# Side-chain replacements in a minibinder against 2-succinyl-6-hydroxy-2,4-cyclohexadiene-1-carboxylate synthase

The target was 2-succinyl-6-hydroxy-2,4-cyclohexadiene-1-carboxylate synthase from Bacillales.

Target sequence: MNCLVTNGNIYYDIVGSGFPILIIHSMGTDHRSMKTWIEPIFENIQGYQRIYIDLPAHGLSFIDENLKSSDDILLNILDFIDKTIPNQAFSLIGFSFGGYLAQGVLHQKHKKVKSICLLATALHLKERSLPKKIVFTKDEALLNGLDPDIRKAFETLIIYQNKENLSYFLNEIQPGRLLANKSFLMSNWRETGYFLSEEPFNDVSKLPHPALIILGKQDSICGYKDHFYLLEKFPNATFAILDQAGHMIQIEKRKIVQGLIKDWLIRSHAVCVSK

Starting binder sequence: MDLRDLIREYFDAFGFDSSSFSSSSFSFDGMSSSEERQEKYEYFKELAEDAFEAFIRRYNGNGDPDSLTPEQQEEFDEFVKLVLRQFEYWLKLL

This is the structural model for those sequences.
Amino acid sequence: MNCLVTNGNIYYDIVGSGFPILIIHSMGTDHRSMKTWIEPIFENIQGYQRIYIDLPAHGLSFIDENLKSSDDILLNILDFIDKTIPNQAFSLIGFSFGGYLAQGVLHQKHKKVKSICLLATALHLKERSLPKKIVFTKDEALLNGLDPDIRKAFETLIIYQNKENLSYFLNEIQPGRLLANKSFLMSNWRETGYFLSEEPFNDVSKLPHPALIILGKQDSICGYKDHFYLLEKFPNATFAILDQAGHMIQIEKRKIVQGLIKDWLIRSHAVCVSK
Amino acid sequence: MDLRDLIREYFDAFGFDSSSFSSSSFSFDGMSSSEERQEKYEYFKELAEDAFEAFIRRYNGNGDPDSLTPEQQEEFDEFVKLVLRQFEYWLKLL
């Protein structure tokens, strides 16, 4: 499905019915990186409408020349929300850069957002405290058969570099890498427009929203050390740092991540019913 | 040329048709039925269509491949080869 927004279109997929959950993928991926492993969570859970978007300049979401910043991306996500779920409360799931944008959505729509799930999230932070890059398993024979571009991305994002995780990567991550608008994403917008002009939560001490924050202990992209302030901002949070997981926590620790999301849904349901 | 016709032409040239994936002689580790092979083929075909549309729309908002310049057509042809090689590798793994 397509929604016309301020600077182009947002492609989206809806599964199920009931309380809306907006699900935001990471930079350089698309909705396939979220839908494939999140949908199994809902096999025996009813009453949620899952809304998977492709971010502006990703997947089948095309942009005009006026989109130049994360502020513009956020504006187009807010326009999408107003057009597709007008006057409705909703929850957020955001991965990495999509987690940063989810924080922006919560900041702008705090009364409509009922709960938030942040997965390996990026922060409003110029310099990151990253763990040393560590690889625990490497199947050289498997990796030698890969296209060099795929191999480089897989080796950057995955620390257990085996056949099972390569299969998840090729099925879930690589599709969005093929579709991504590299001319925009590789442009200077990261230097001039990556940070939101309004820092999320700079005007509040605490947010009562049920929250889930999951980080990888070996995440050399977003890290985990800078995120502890979120525990103070969200007094009703589950905060987890998963050992033996890099940036792709949903690939390397899938069952644990899915189980924590199920718990977050239960806590979120209590809030949604009270409204 | 219709985008679907272009994809069929490249898939036929590389031997990626639905009959190839329904054959018992072509196996993905642990796949045992022609239905599973056909579903995988349709998934890859849909993904290829999406990728080719996204590539063309960087240059032309209507997604018409006939509107590409000769230089853009060369870039697109190389992209198509890349996508098909990735699918061939993926099929051998899965």

All structures and effects on binding below are a computational model's presumably reasonable estimates, and none was measured.

(1) The Tyr43Arg variant was predicted to lose much of the affinity of its parent, the starting binder. Tyr43, in the binder's second helix, had hydrogen-bonded to the backbone of target Asn171, whereas the variant could not be placed reliably on the target. Exchanging an aromatic ring for a positive charge near target Arg32 may have been unfavorable.

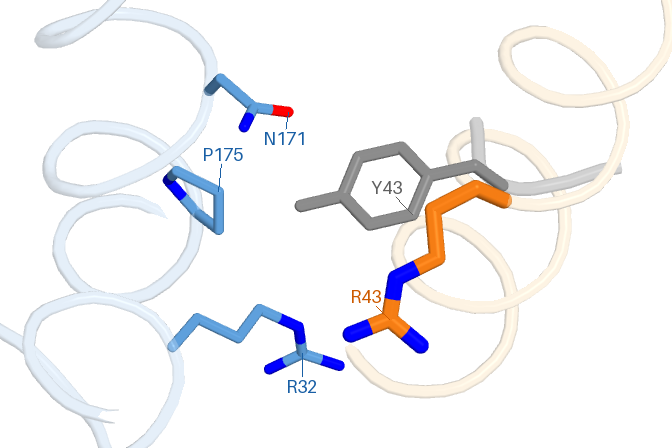
Tyr43Arg overlaid on the parent's pose near target Arg32, Asn171 and Pro175, with the old side chain gray, the new one orange and target residues blue. Only one of the repeated predictions is pictured each time, with dashes for its possible hydrogen bonds; some don't hold up in repeat predictions, and the text doesn't count them.

(2) Predicted affinity following Asp50Glu, Glu53Pro and Leu94Arg turned out far lower, and the binding geometry was uncertain. Binder Asp50 had formed a salt bridge with target Arg32, while Glu53 had no stable contact and the terminal Leu94 only grazed target Ser167. Proline might have disrupted the second helix, but no replacement could be blamed individually.

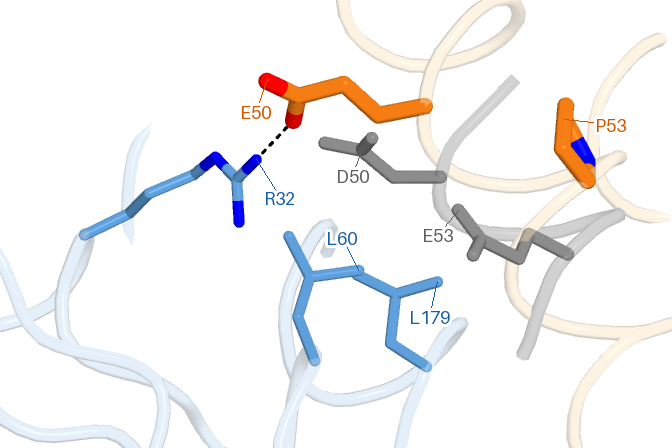
Asp50Glu and Glu53Pro, with target Arg32, Leu60 and Leu179.

(3) Together, Leu47Phe, Asp50Val and Ala51Leu sharply lowered computed affinity and left no dependable model of the complex. In the parent, Leu47 and Ala51 rested against target Pro175 and Leu179, respectively. Enlarging both may have crowded this face of the second helix, while valine could not sustain the salt bridge to target Arg32.

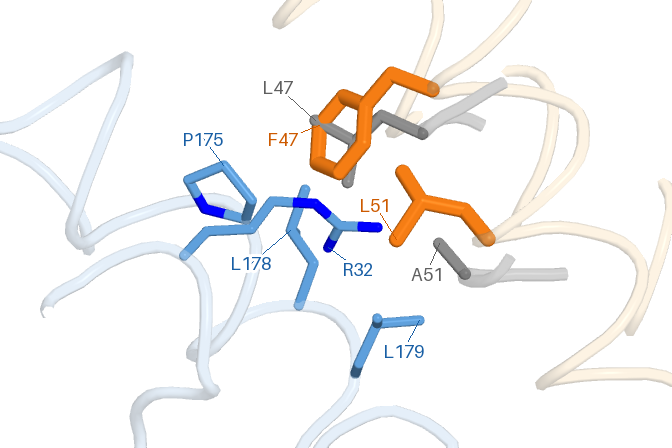
Leu47Phe and Ala51Leu, with target Arg32, Pro175, Leu178 and Leu179.

(4) Following Ala51Tyr, the modelled complex showed essentially unchanged binding. The ring extended the alanine's contact with target Leu179 to Pro175 and Leu178. However, binder Tyr43 and Arg58 lost their hydrogen bonds to the target backbone, and binder Ala54 lost contact with Leu179. Gains and losses apparently cancelled, and alanine was retained.

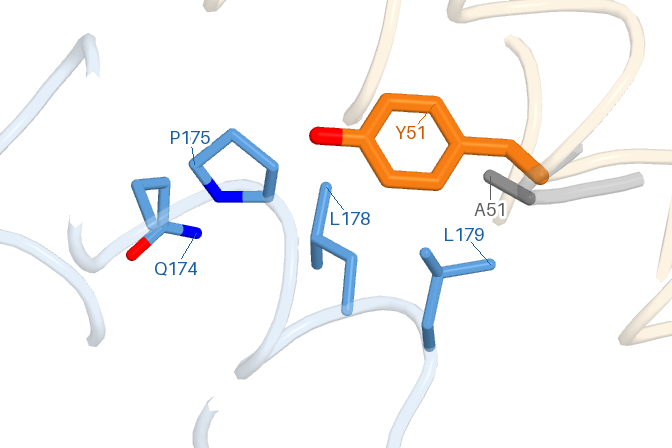
Ala51Tyr, with target Gln174, Pro175, Leu178 and Leu179.

(5) The variant carrying Ala54Lys, Gln86Glu and Leu93Val was predicted to bind far less favorably than the parent, with no well-defined placement. Ala54 had touched target Phe62 and Leu179. In the binder's third helix, Gln86 had contacted target Ile150 and hydrogen-bonded to Gln174, and Leu93 had met target Leu166. New charges beside nonpolar residues were a plausible cause, as was the shorter reach of valine.

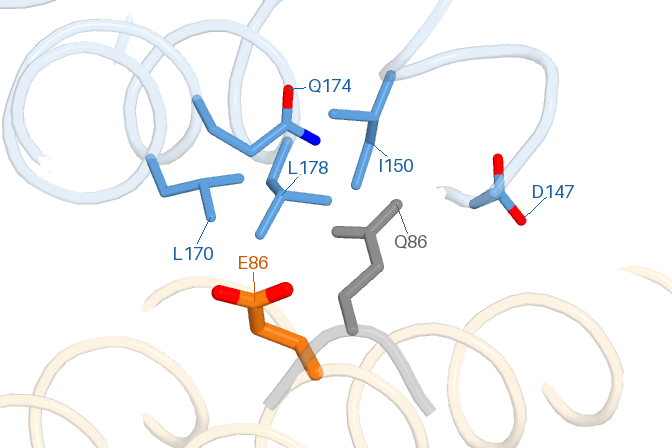
Gln86Glu overlaid on the parent's pose, with target Asp147, Ile150, Leu170, Gln174 and Leu178.

(6) The predicted outcome of Leu47Arg, Tyr89Phe and Leu94Ser for target engagement was a large loss, and no credible complex emerged. Tyr89, in the third helix, had lain against target Gly145, Leu146 and Leu170 and hydrogen-bonded to the backbone of Leu142. Phenylalanine lacked its hydroxyl, while Arg47 brought charge to the site facing target Pro175 and near Arg32. Their effects could not be separated.

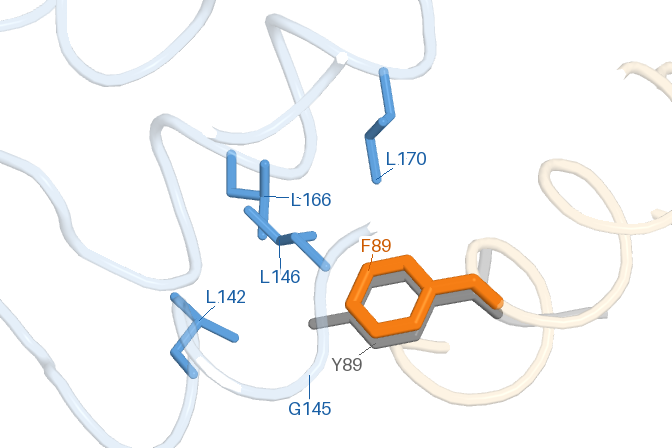
Tyr89Phe, with target Leu142, Gly145, Leu146, Leu166 and Leu170.

(7) The Asp50Glu, Glu53Ile and Arg57Glu variant lost much of its computed affinity and could not be positioned with confidence. Binder Arg57 had leaned on target Phe62, a contact that the shorter, acidic glutamate might not preserve. Asp50Glu had also appeared in design 2, hinting that the salt bridge to target Arg32 depended on side-chain length, although neither design isolated it.

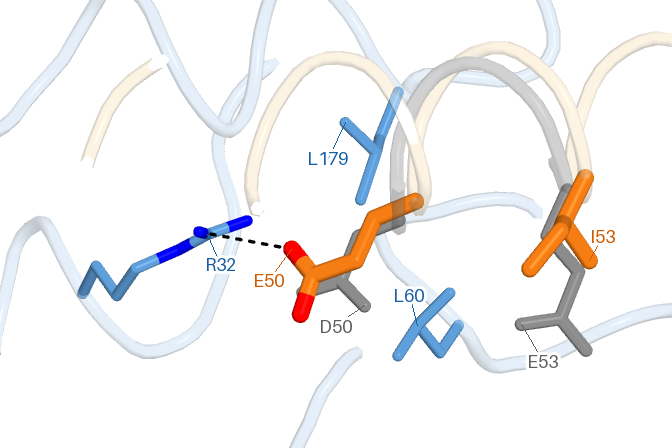
Asp50Glu and Glu53Ile, with target Arg32, Leu60 and Leu179.

(8) Predicted affinity following Leu47Val turned out far higher. Valine kept the leucine's contact with target Pro175 and also met target Arg32. Nearby, binder Tyr43 gained packing against Arg32 and Asn171, and binder Glu46 formed a salt bridge with Arg32. The smaller nonpolar side chain probably let the second helix settle more closely, consistent with the poor results of designs carrying phenylalanine or arginine here. This design became the parent.

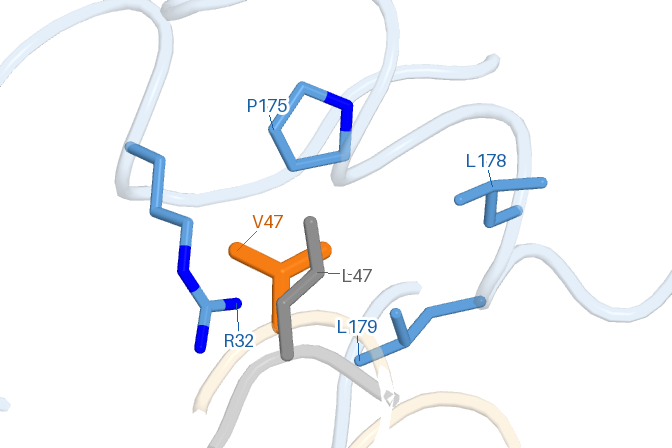
Leu47Val, with target Arg32, Pro175, Leu178 and Leu179.

(9) Leu82Tyr left modelled affinity about the same. Leu82, in the third helix, had only brushed target Asp147, whereas tyrosine lay against Asp147 and Leu178 and hydrogen-bonded to Asp149. The cost of shielding polar groups from water may have offset these contacts, and the replacement was not kept.

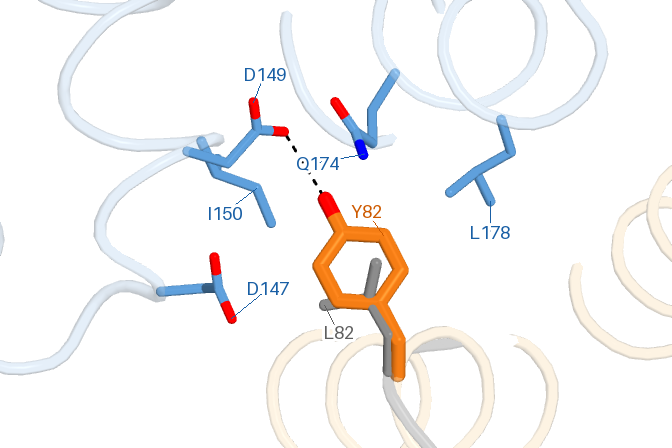
Leu82Tyr, with target Asp147, Asp149, Ile150, Gln174 and Leu178.

(10) Following Tyr59Gln, Gln86Ser and Trp90Tyr, the complex showed improved predicted binding. Binder position 59 made no lasting target contact in either form. Ser86 kept the hydrogen bond to target Gln174 but gave up Ile150, and Tyr90 touched target Ser167 and Asn171 as well as the tryptophan's partner, Leu170. Binder Leu82 gained contact with target Ile150 and Leu178, and binder Phe79 with Leu178, although the Ala54 contact with target Leu179 and the Tyr89 contact with target Gly145 were lost. Smaller side chains may have reseated the third helix, but credit belonged to the set, which was carried into the new parent.

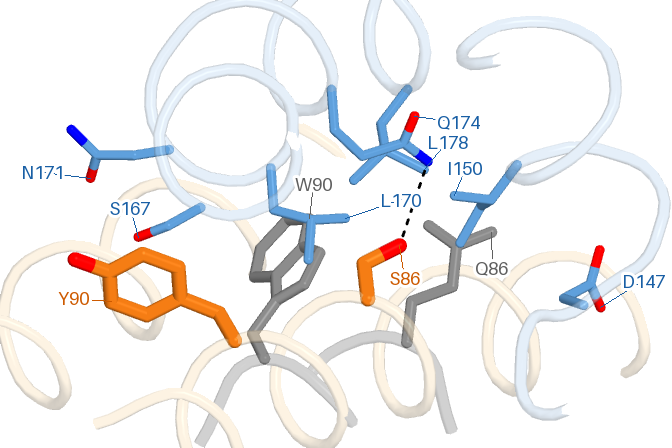
Gln86Ser and Trp90Tyr, with target Ile150, Ser167, Leu170, Asn171, Gln174 and Leu178.

(11) The Ala54Tyr variant was predicted to bind less favorably than the parent. Alanine had touched only target Phe62, while tyrosine also reached Leu60 and Leu179. The added contacts did not explain the decline, though the ring may have been too bulky for this site.

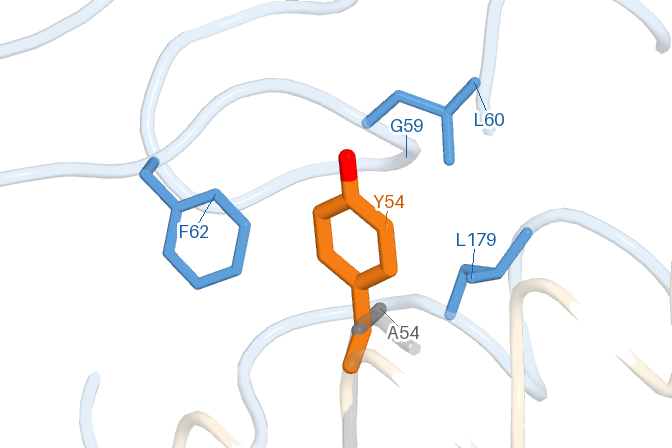
Ala54Tyr, with target Gly59, Leu60, Phe62 and Leu179.

(12) The computed outcome of Asp50Ile, Arg57Leu and Tyr89Leu was a large loss of engagement. Ile50 preserved packing against target Leu60 and Leu179 but not the Arg32 salt bridge, and Leu57 no longer held target Phe62. Leu89 kept target Leu146 while losing Ile150 and Asp147, including a hydrogen bond to the latter's backbone. Binder Val47 also parted from Arg32, and binder Tyr43 switched its hydrogen bond from target Asn171 to Arg32. The disturbance around Arg32 plausibly contributed.

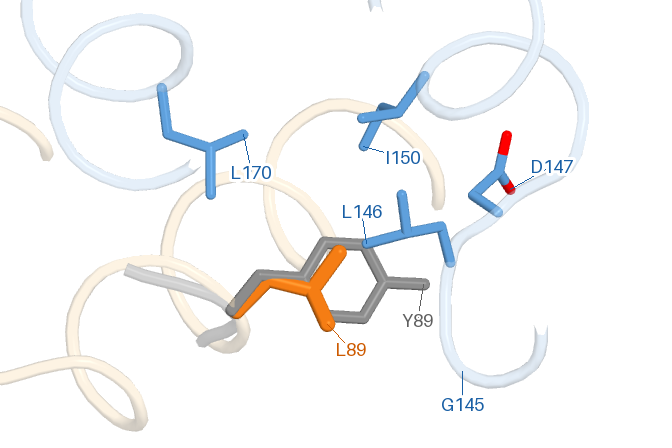
Tyr89Leu, with target Gly145, Leu146, Asp147, Ile150 and Leu170.

(13) The Phe16Leu variant was predicted to keep roughly the parent's affinity. Neither side chain at this binder loop position made sustained contact with the target, which probably explained the indifference. Phenylalanine was retained.

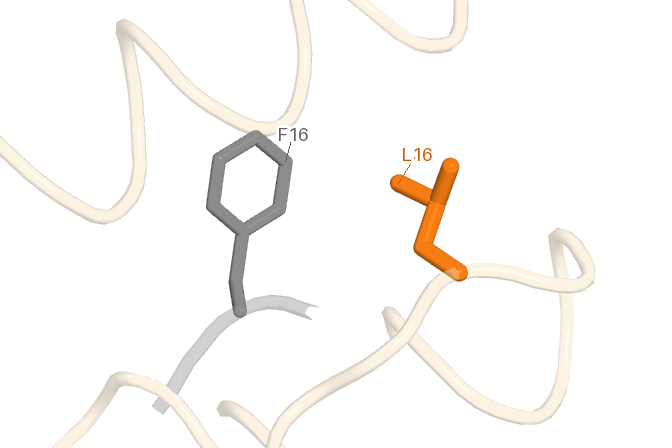
Phe16Leu, with the parent overlaid on the new pose and no target residue close enough to draw.

(14) Modelled affinity following Gly30Ser, Tyr43Phe and Leu82Tyr turned out essentially unchanged. Binder loop position 30 remained without a steady partner. Phe43 lost the hydrogen bond to target Asn171 but stayed against Arg32 and gained Pro175. Tyr82 kept the leucine's contacts and added hydrogen bonds to target Asp149, Gln174 and Arg177. The hydroxyl of Tyr43 therefore seemed dispensable, unless Tyr82 compensated for it. None of these replacements was kept.

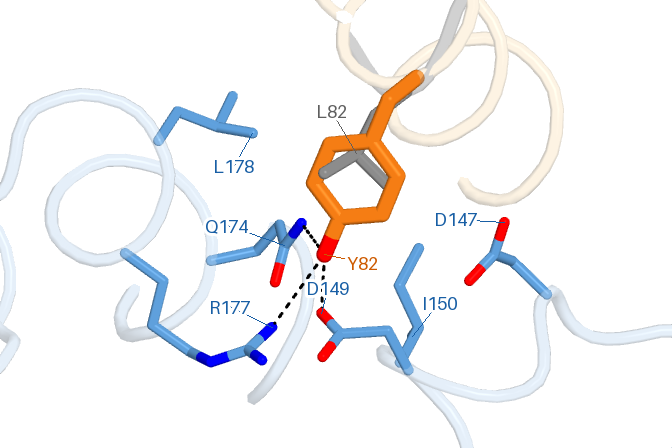
Leu82Tyr, with target Asp147, Asp149, Ile150, Gln174, Arg177 and Leu178.

(15) Tyr89Ala left predicted affinity about where it was. Alanine touched target Leu170 in place of the tyrosine's contacts with Leu146, Asp147 and Ile150, and binder Leu82 gained contact with target Asp149. The ring evidently contributed little net benefit, which suggested that the loss in design 12 arose mainly from the other replacements. The parent stood.

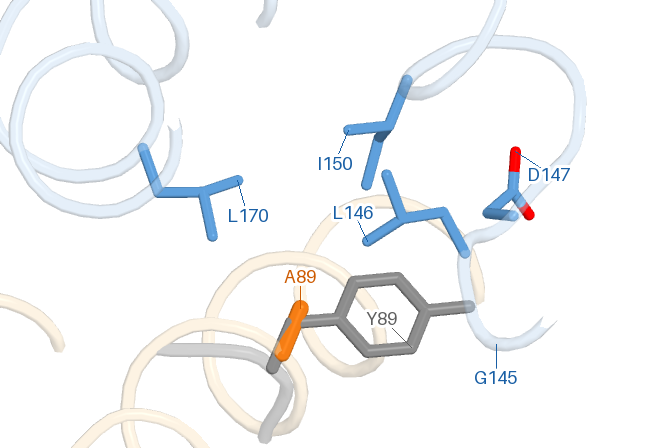
Tyr89Ala, with target Gly145, Leu146, Asp147, Ile150 and Leu170.

(16) Following Pro65Ile, the complex showed much the same computed binding. Neither proline nor isoleucine in this binder loop engaged the target consistently, and the replacement was not carried forward.

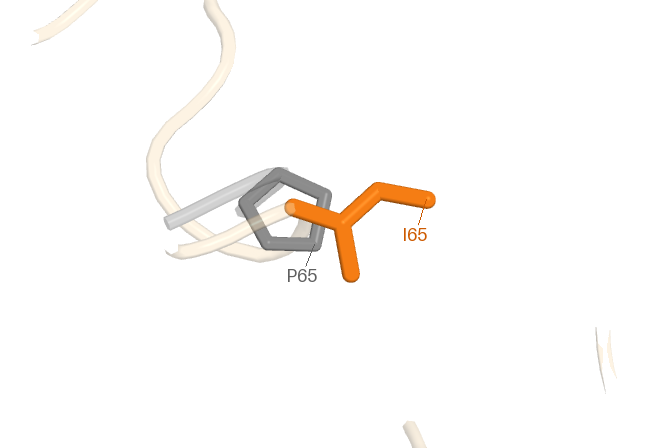
Pro65Ile, with no target residue close enough to draw.

(17) The Tyr43His, Arg58Ser and Tyr89Met variant was predicted to bind far less favorably than the parent. His43 hydrogen-bonded to target Asn171 but no longer lay against Arg32. Ser58 lost the arginine's hydrogen bonds to the backbone of target Gly59 and Leu179, and its packing against Phe62 and Asn181. Met89 kept the tyrosine's packing without its hydrogen bond. The binder shifted, and its Tyr90 left target Ser167. Since position 89 had tolerated alanine, the replacements at 43 and 58 were the likelier causes.

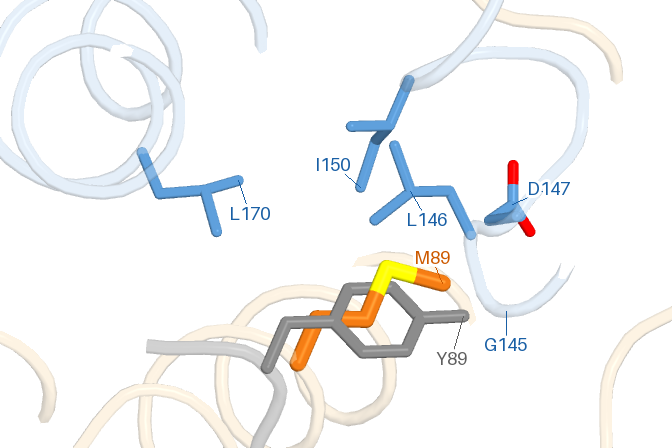
Tyr89Met, with target Gly145, Leu146, Asp147, Ile150 and Leu170.

The best design overall was design 10, which carried Leu47Val, Tyr59Gln, Gln86Ser and Trp90Tyr. Its interface was modelled with confidence, and it was predicted to bind far better than the starting binder.

Final binder sequence: MDLRDLIREYFDAFGFDSSSFSSSSFSFDGMSSSEERQEKYEYFKEVAEDAFEAFIRRQNGNGDPDSLTPEQQEEFDEFVKLVLRSFEYYLKLL

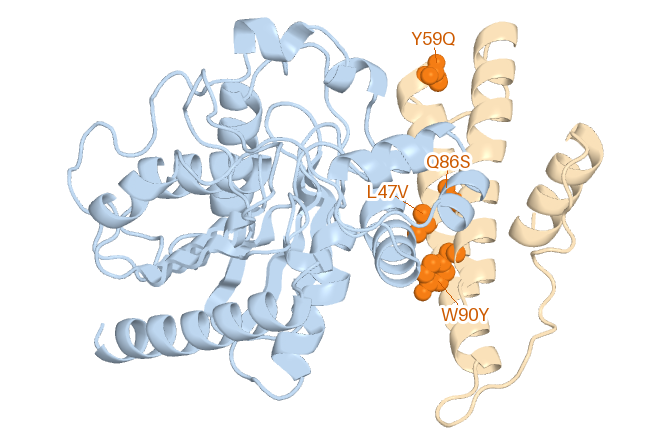
The final complex, with the target pale blue, the binder pale orange and side chains differing from the start as orange spheres.

The predictions favored a close fit of the binder's second helix around target Arg32, Pro175, Leu179 and Phe62. The clearest preference was for a small nonpolar residue, valine, at binder position 47. Alanine was preferred to tyrosine at 54 and sufficed at 51, while tyrosine or phenylalanine suited 43. Asp50, paired with target Arg32, and Arg57 and Arg58, beside target Phe62, appeared worth preserving, although they were replaced only in combinations.

On the third helix, the predictions favored a small hydrogen-bonding serine at 86, facing target Gln174, together with tyrosine at 90 against target Leu170. Nonpolar binder residues Phe79, Leu82 and Val83 covered target Leu178, binder Arg85 paired with target Asp147, and binder Leu93 met target Leu166. Positions 82 and 89 tolerated some variation. The predictions argued against arginine at 43, a bulky ring at 54 and, more tentatively, new charges beside the target's nonpolar surface. Extra contacts from larger side chains did not in themselves improve modelled binding.